# Mutating a minibinder against ephrin type-A receptor 7

The target comes from avian (Neognathae) ephrin type-A receptor 7, isoform X2, a receptor tyrosine kinase. Its site combines an N-terminal strand with a stretch near the C-terminus, both engaged by a 94-residue minibinder.

Target sequence: MKERVLQRSVELSWQEPEHPNGVITEYEIKYYEKDQRERTYSTVKTKSTSVSINNLKPGTVYVFQIRAFTAAGYGNYSPRLDVATLEEATGEQLDL

Starting binder: SLLVKNLSKKQRRKVVRKFLELKDGESLDINLNGDFIMRRKGNYLVLEEEFIDYVEEEGKEKPLRRRVRHVYKFIDGKLILEYIERESEEEEDQ

Predicted complex (target, then binder):
């Protein structure tokens, strides 16, 4: 698993499961803000093993999960992945 | 970011001073509440750390080797964080 994190976006890359239950035709990525009052989530689908998730809030922890799709349907979601977006620029600088 | 938040003012200044002293393409080892490698690439600084993290999966703790790169750009006398990149692999325990 690889993540690249910016202020308002996260790029995810993963490896295909070692023992899939058939030919993987797509992946579904579920994500949501950690500790939000509303229990809502978003999904993105891709045929590749990578995705860019944009339009996120800065300084915010998001939870990501991924599942594969085959002729047998969706497999189980991966373990929860916590990713914190970068804060606004003033909180992310080093100076003398 | 958690790195910037946890650095003291002295540590932040040390990183900037060391960056200015590094030549393009040079690296050095630096302790910033953990072992990091500083790498200079032009006007970019890469702070890299590697460690073992434990995550819960199906009620079990599982060791992961994590490599984290914090990439800064030097602009107007300041290092400004552009992105963080993390790679994680299951640790071989056999």
């Amino acid at each position: 698993m690889k993540e690249r994190v910016l202020q308002r976006s996260v790029e995810l890359s993963w490896q295909e499961p070692e023992h899939p239950n058939g030919v993987i035709t797509e992946y579904e990525i579920k994500y949501y803000e950690k500790d939000q009052r509303e229990r809502t989530y978003s999904t993105v689908k891709t045929k590749s093993t990578s995705v860019s998730i944009n339009n996120l809030k800065p300084g915010t922890v998001y939870v990501f999960q991924i599942r594969a799709f085959t002729a047998a349907g969706y497999g189980n979601y991966s373990p929860r992945l916590d990713v914190a977006t970068l804060e606004e620029a003033t909180g992310e600088q080093l100076d003398l | 970011s958690l790195l910037v938040k946890n650095l003291s003012k002295k540590q932040r200044r040390k990183v900037v001073r060391k960056f200015l002293e590094l030549k393009d393409g040079e690296s050095l080892d630096i302790n910033l509440n953990g072992d990091f490698i500083m790498r200079r690439k032009g006007n970019y600084l890469v702070l890299e750390e590697e460690f073992i993290d434990y995550v819960e999966e199906e009620g079990k703790e599982k060791p992961l080797r994590r490599r984290v790169r914090h990439v800064y750009k030097f602009i107007d006398g300041k290092l400004i964080l552009e992105y963080i990149e993390r790679e994680s692999e299951e640790e071989e325990d056999q």

The binder's fifth strand makes backbone hydrogen bonds to target M1, E3, V5, E92 and L94, while its first two helices meet the target's tail around L94 and L96. All structures and outcomes here are computed, with each mutation's effect inferred from how a prediction model rates the interface. Mutations are always in the binder, and each mutant is compared with the parent sequence, the best design so far.

## 1. K14M + L28I

Neither K14, in helix 2, nor L28, in strand 1, keeps a consistent contact with the target. The pair is predicted to improve binding and joins the parent sequence. The new side chains also stay off the interface, so contacts do not explain the gain, and neither mutation can be credited alone.

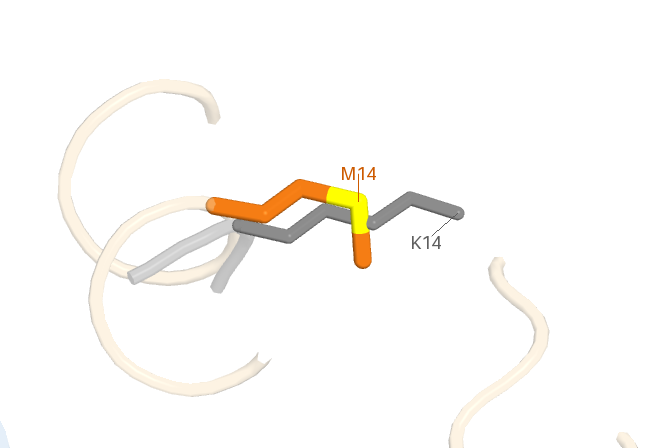
K14M, with no target residue close enough to draw; close-ups show old side chains in gray, new ones in orange and target residues in blue. Throughout, dashed lines are the polar contacts of just the one model drawn; only those that persist from model to model count as bonds in the text.

## 2. R12F

R12, in helix 2, rests against target L94. The mutant scores far below the parent sequence. Phenylalanine reaches both target L94 and L96, but binder S1 loses its hydrogen bonds to target E92, and binder K5 its salt bridge to target E87. The ring may gain hydrophobic contact at the cost of unsettling the binder's N-terminus.

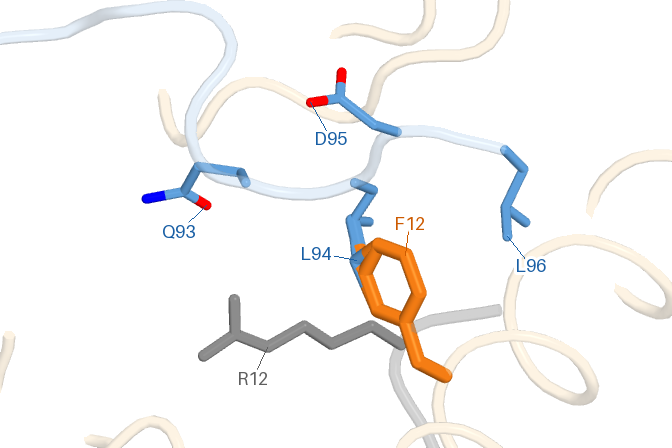
R12F beside target Q93, L94, D95 and L96.

## 3. R12N + E85G

R12 touches target L94, while E85, in strand 5, forms salt bridges with target K2 and R4. The modelled interface deteriorates sharply. Asparagine still meets L94, but glycine only grazes target E3 and R4, and binder E87 loses its salt bridge to K2. Removing a side chain and loosening the strand is a plausible cause, though R12N may contribute.

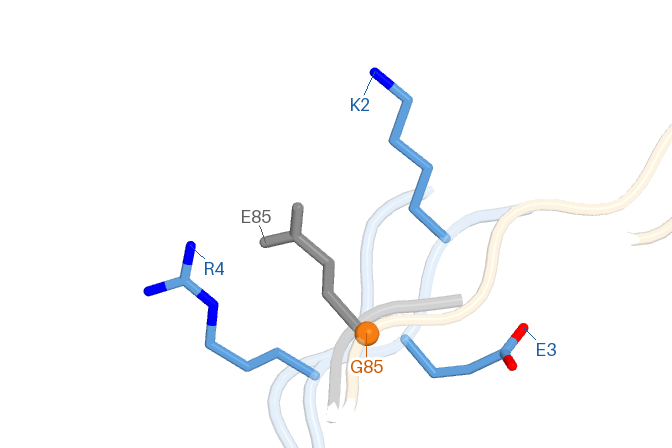
E85G beside target K2, E3 and R4.

## 4. E82D + R86L

In strand 5, E82 only brushes target V5, L6 and L86. R86 has a backbone hydrogen bond and a salt bridge to target E3, plus a hydrogen bond to the backbone of target D82. This mutant is far inferior by the score. The model cannot place it reliably, so losing arginine's polar contacts is only a suspected cause.

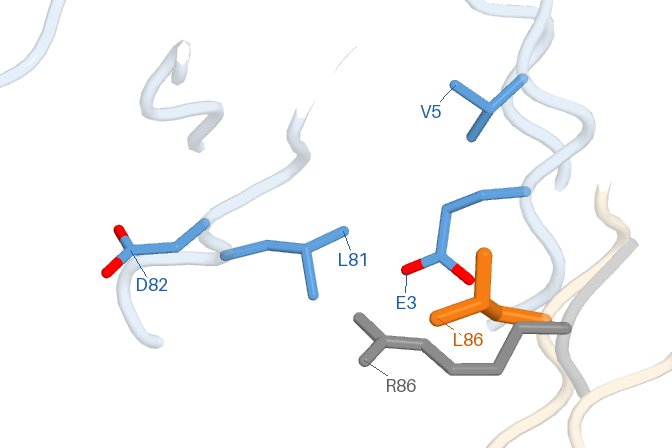
R86L beside target E3, V5, L81 and D82.

## 5. S1G + V4L

S1 hydrogen-bonds to target E92 through both backbone and side chain; V4, in helix 1, lightly touches target G91 through L94. Together the mutations are predicted to weaken binding. Leucine sits more closely against E92, Q93 and L94, but glycine keeps only the backbone bond. The missing hydroxyl may outweigh the added packing.

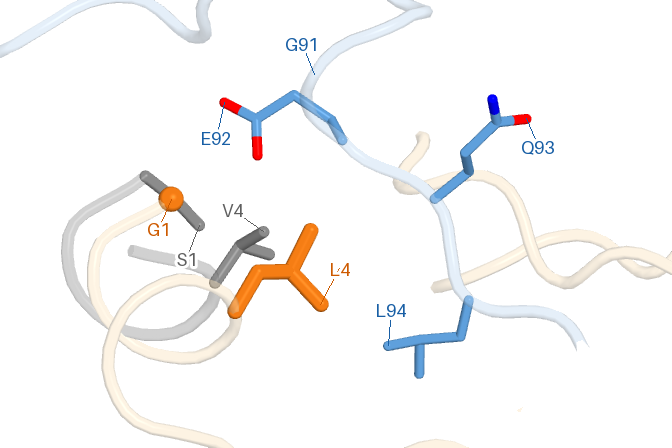
S1G + V4L beside target G91, E92, Q93 and L94.

## 6. Y83F

Y83, in strand 5, lies against target R4 and L6. The score is essentially unchanged, and the parent sequence stays. Phenylalanine keeps both contacts, suggesting that the ring does the work and the hydroxyl adds little.

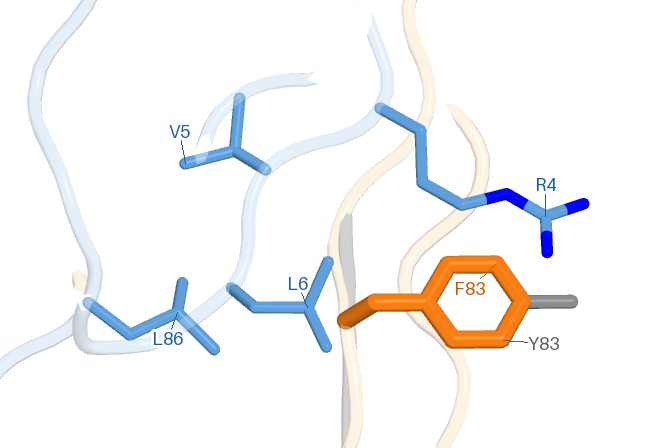
Y83F beside target R4, V5, L6 and L86.

## 7. S1K

Serine at the N-terminus donates its hydrogen bonds to target E92. Lysine here is predicted to impair binding. Despite its complementary charge, it makes no lasting target contact, although binder L2 now touches E92. A short hydrogen-bonding group apparently suits this spot better than a long, flexible cation.

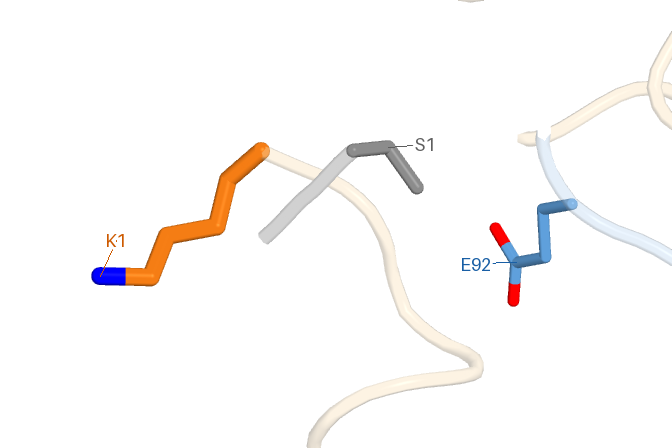
S1K beside target E92.

## 8. R86F

R86 links target E3 to the backbone of target D82. The mutant scores below the parent sequence. Phenylalanine preserves the backbone pairing with E3 and lies against target E3 and V5, but cannot make either of arginine's side-chain bonds. Nonpolar packing seems a poor substitute in this acidic corner.

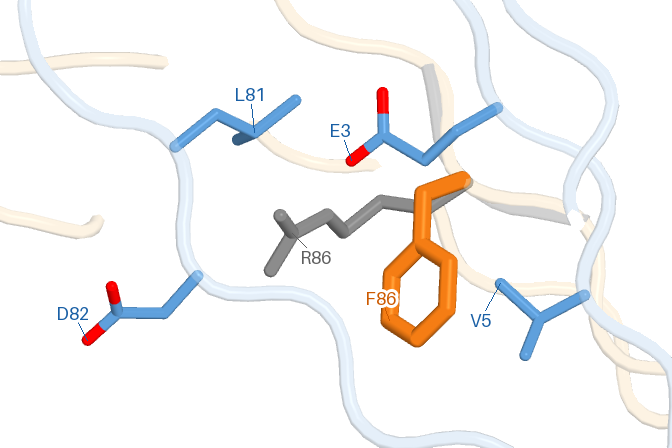
R86F beside target E3, V5, L81 and D82.

## 9. Y72F

Y72, in strand 4, is among the side chains surrounding target L94. The modelled interface improves, and Y72F is carried forward alongside K14M + L28I. Phenylalanine retains the L94 contact and binder V4 settles against target E92, although binder K5 loses its salt bridge to target E87. Dropping the hydroxyl probably suits the nonpolar surroundings of the leucine.

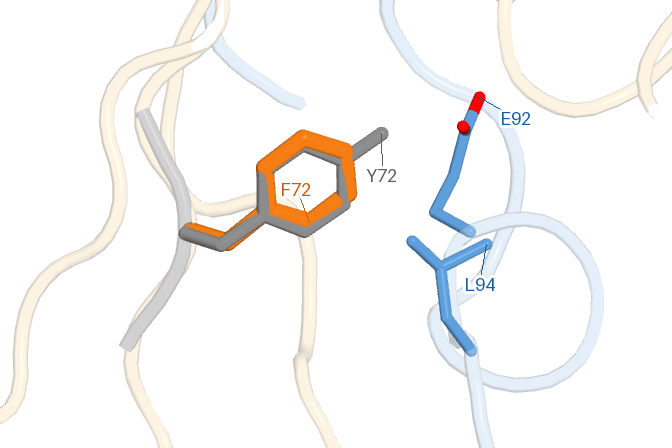
Y72F beside target E92 and L94.

## 10. R13L

R13, in helix 2, touches target L96. The mutant scores level with the parent sequence and is not kept. Leucine makes the same contact, so arginine probably contributes its aliphatic stem more than its charge.

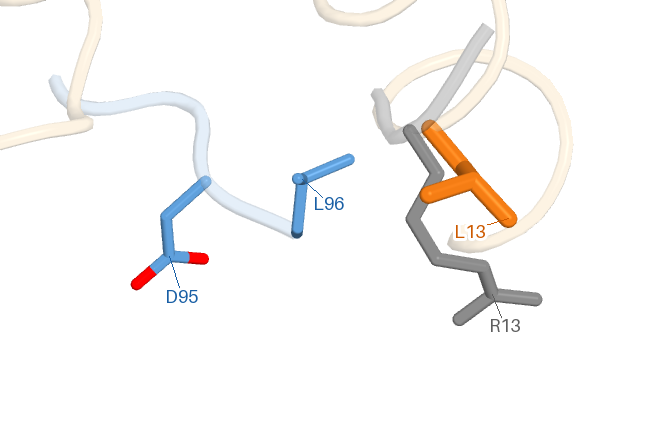
R13L beside target D95 and L96.

## 11. L79E + R86A

L79, in strand 5, meets target L94 through both its side chain and a backbone hydrogen bond; R86 holds target E3 and D82. The combination is predicted to weaken binding greatly. The binder shifts, E79 loses hold of the target, and binder S1 and V4 release target E92. Alanine retains the backbone bond to E3 but neither side-chain bond, and a new salt bridge from binder R66 to E3 does not rescue the mutant. A charge beside L94 and the loss of arginine could both be costly.

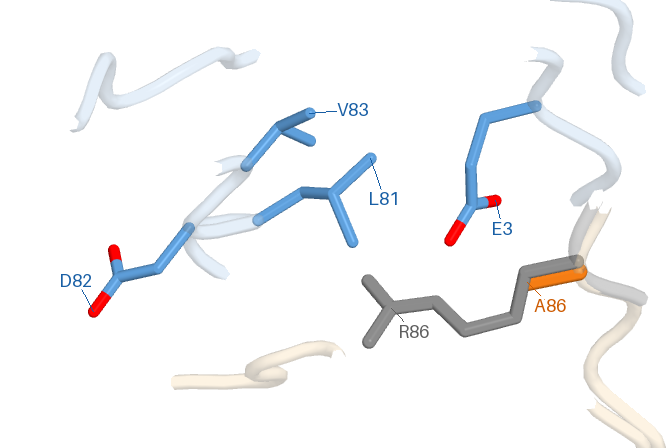
R86A beside target E3, L81, D82 and V83.

## 12. I84M + S88N

In strand 5, I84 pairs with the backbone of target V5 and touches target L86, while S88 pairs with target M1. The mutant is inferior by the score. Both backbone bonds survive and asparagine adds hydrogen bonds to target M1 and E3, but methionine leaves L86 for V5. The branched isoleucine may fit better, though the two effects cannot be separated.

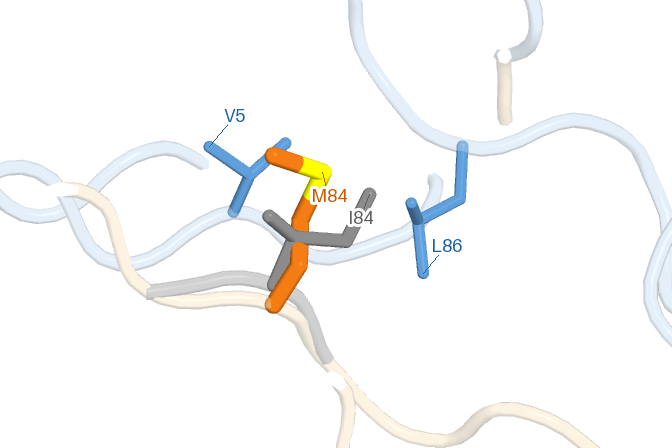
I84M beside target V5 and L86.

## 13. S1A

S1 still bonds to target E92 in the current parent sequence. With alanine, the modelled interface deteriorates severely. Residue 1 no longer holds the target, and binder V4 loses target L94. Since only a hydroxyl is removed, that group likely helps position the whole N-terminal segment.

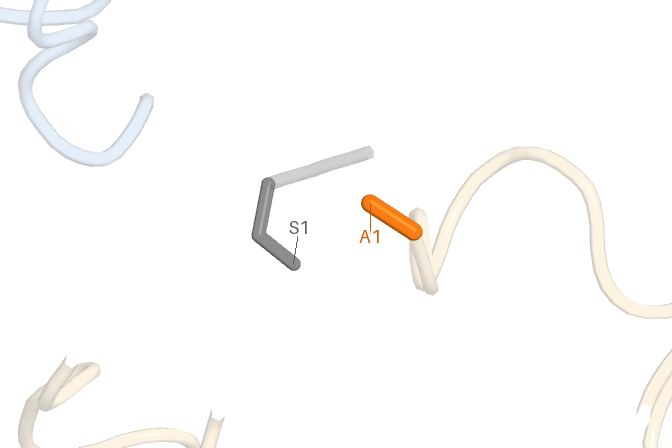
S1A, with the old binder overlaid on the new pose and no target residue close enough to draw.

## 14. R12D + E85Y

R12 touches target L94, and E85 pairs its charge with target K2 and R4. Predicted binding hardly changes, so the parent sequence stands. Aspartate keeps the L94 contact but sits near the like-charged target D95, which gains a salt bridge from binder K9. Tyrosine lies along K2 and R4, perhaps replacing charge pairing with packing. Neither original charge appears indispensable, although the mutations could offset each other.

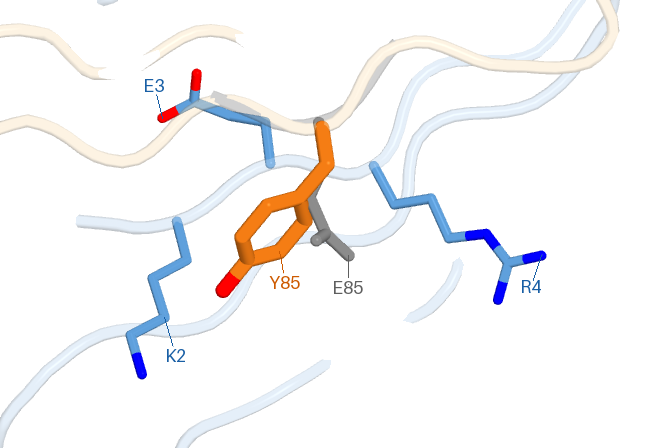
E85Y beside target K2, E3 and R4.

## 15. I80E

I80, in strand 5, only skims target A89, E92 and Q93. The mutant is neither superior nor inferior by the score and is set aside. Glutamate lies against Q93 and hydrogen-bonds to it, but the cost of desolvating its charge may cancel that benefit.

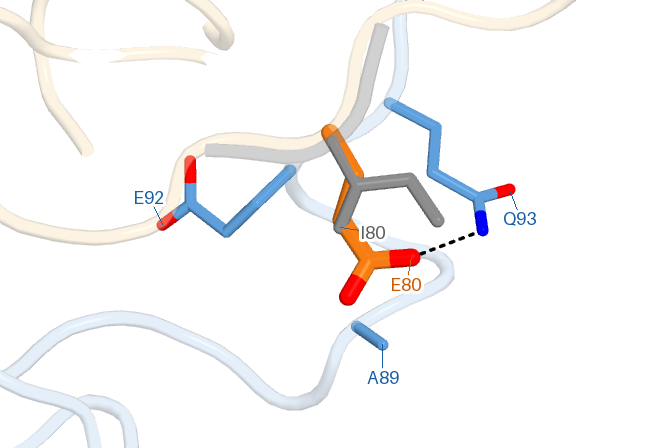
I80E beside target A89, E92 and Q93.

## 16. S1R

Arginine replaces the serine that hydrogen-bonds to target E92. This is predicted to impair binding severely. The new side chain merely grazes target A84, and binder V4 again loses target L94. As with lysine, positive charge does not appear to replace serine's bonding geometry.

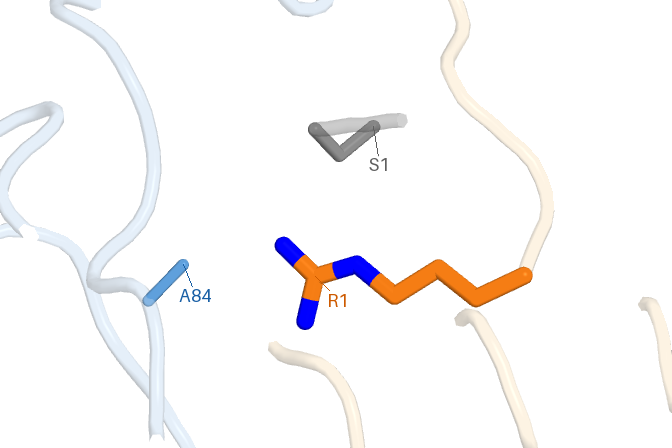
S1R beside target A84, with the old binder overlaid on the new pose.

## 17. Y83G + E85M

Y83 covers target R4 and L6, and E85 forms salt bridges with target K2 and R4. The mutant scores far below the parent sequence. Its placement is too uncertain for contacts to be read. Losing the ring and introducing a flexible glycine may undermine strand pairing, but E85M could share responsibility.

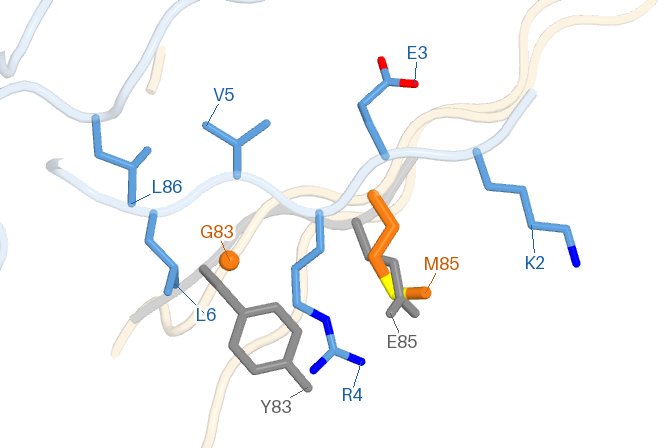
Y83G + E85M beside target K2, E3, R4, V5, L6 and L86.

## 18. R13K

R13 lies against target L96. Predicted binding is about the same with lysine, and the parent sequence is retained. The L96 contact persists, as it does with leucine, consistent with a position that mainly needs some aliphatic surface.

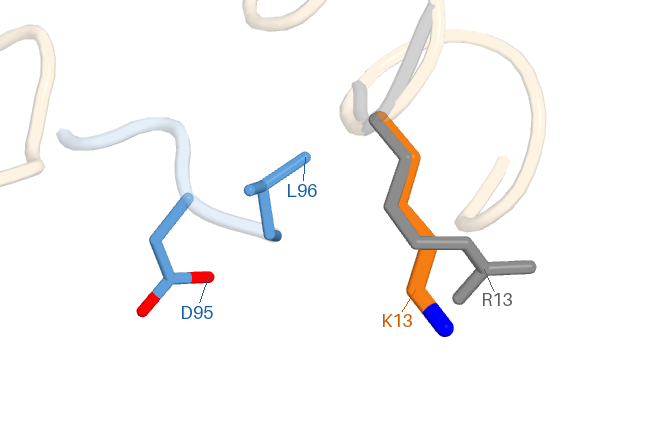
R13K beside target D95 and L96.

## What this target wants from a binder

The best design is mutant 9, carrying K14M + L28I + Y72F. It scores far above the starting binder, with a confidently predicted interface.

Final binder: SLLVKNLSKKQRRMVVRKFLELKDGESIDINLNGDFIMRRKGNYLVLEEEFIDYVEEEGKEKPLRRRVRHVFKFIDGKLILEYIERESEEEEDQ

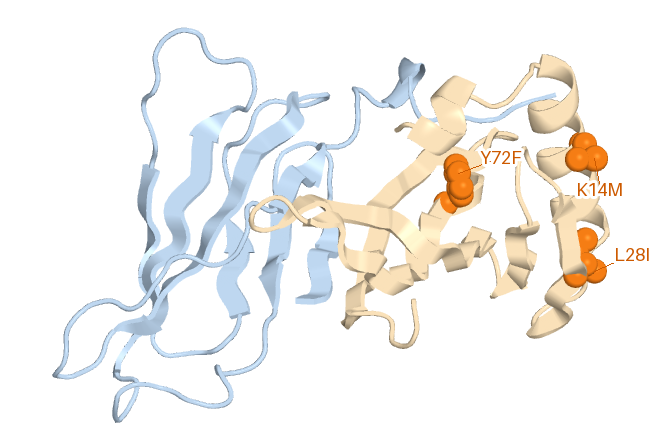
The final complex, with the target in pale blue, the binder in pale orange and side chains that differ from the start as orange spheres.

The predictions favor a binder strand that pairs with both target segments, through L79 and L81 at one end and I84, R86 and S88 at the other. Along it, they favor an aromatic ring at 83 and arginine at 86, facing target E3 and D82. Paired mutations suggest keeping isoleucine at 84 and a substantial side chain at 85, either glutamate or tyrosine.

Around target L94, the models favor nonpolar packing from binder V4, V15, V16, L79 and F72, with phenylalanine preferred to tyrosine. Beside target E92, serine at binder position 1 outperforms every replacement tried. Positions 13 and 80 tolerate the changes tested.

The things to avoid are a long cation at position 1, phenylalanine at 12 and a nonpolar residue at 86, and, on the weaker evidence of double mutants, glycine in the pairing strand or a charge at 79. Extra contacts do not raise predicted binding in the mutants that give up these anchors.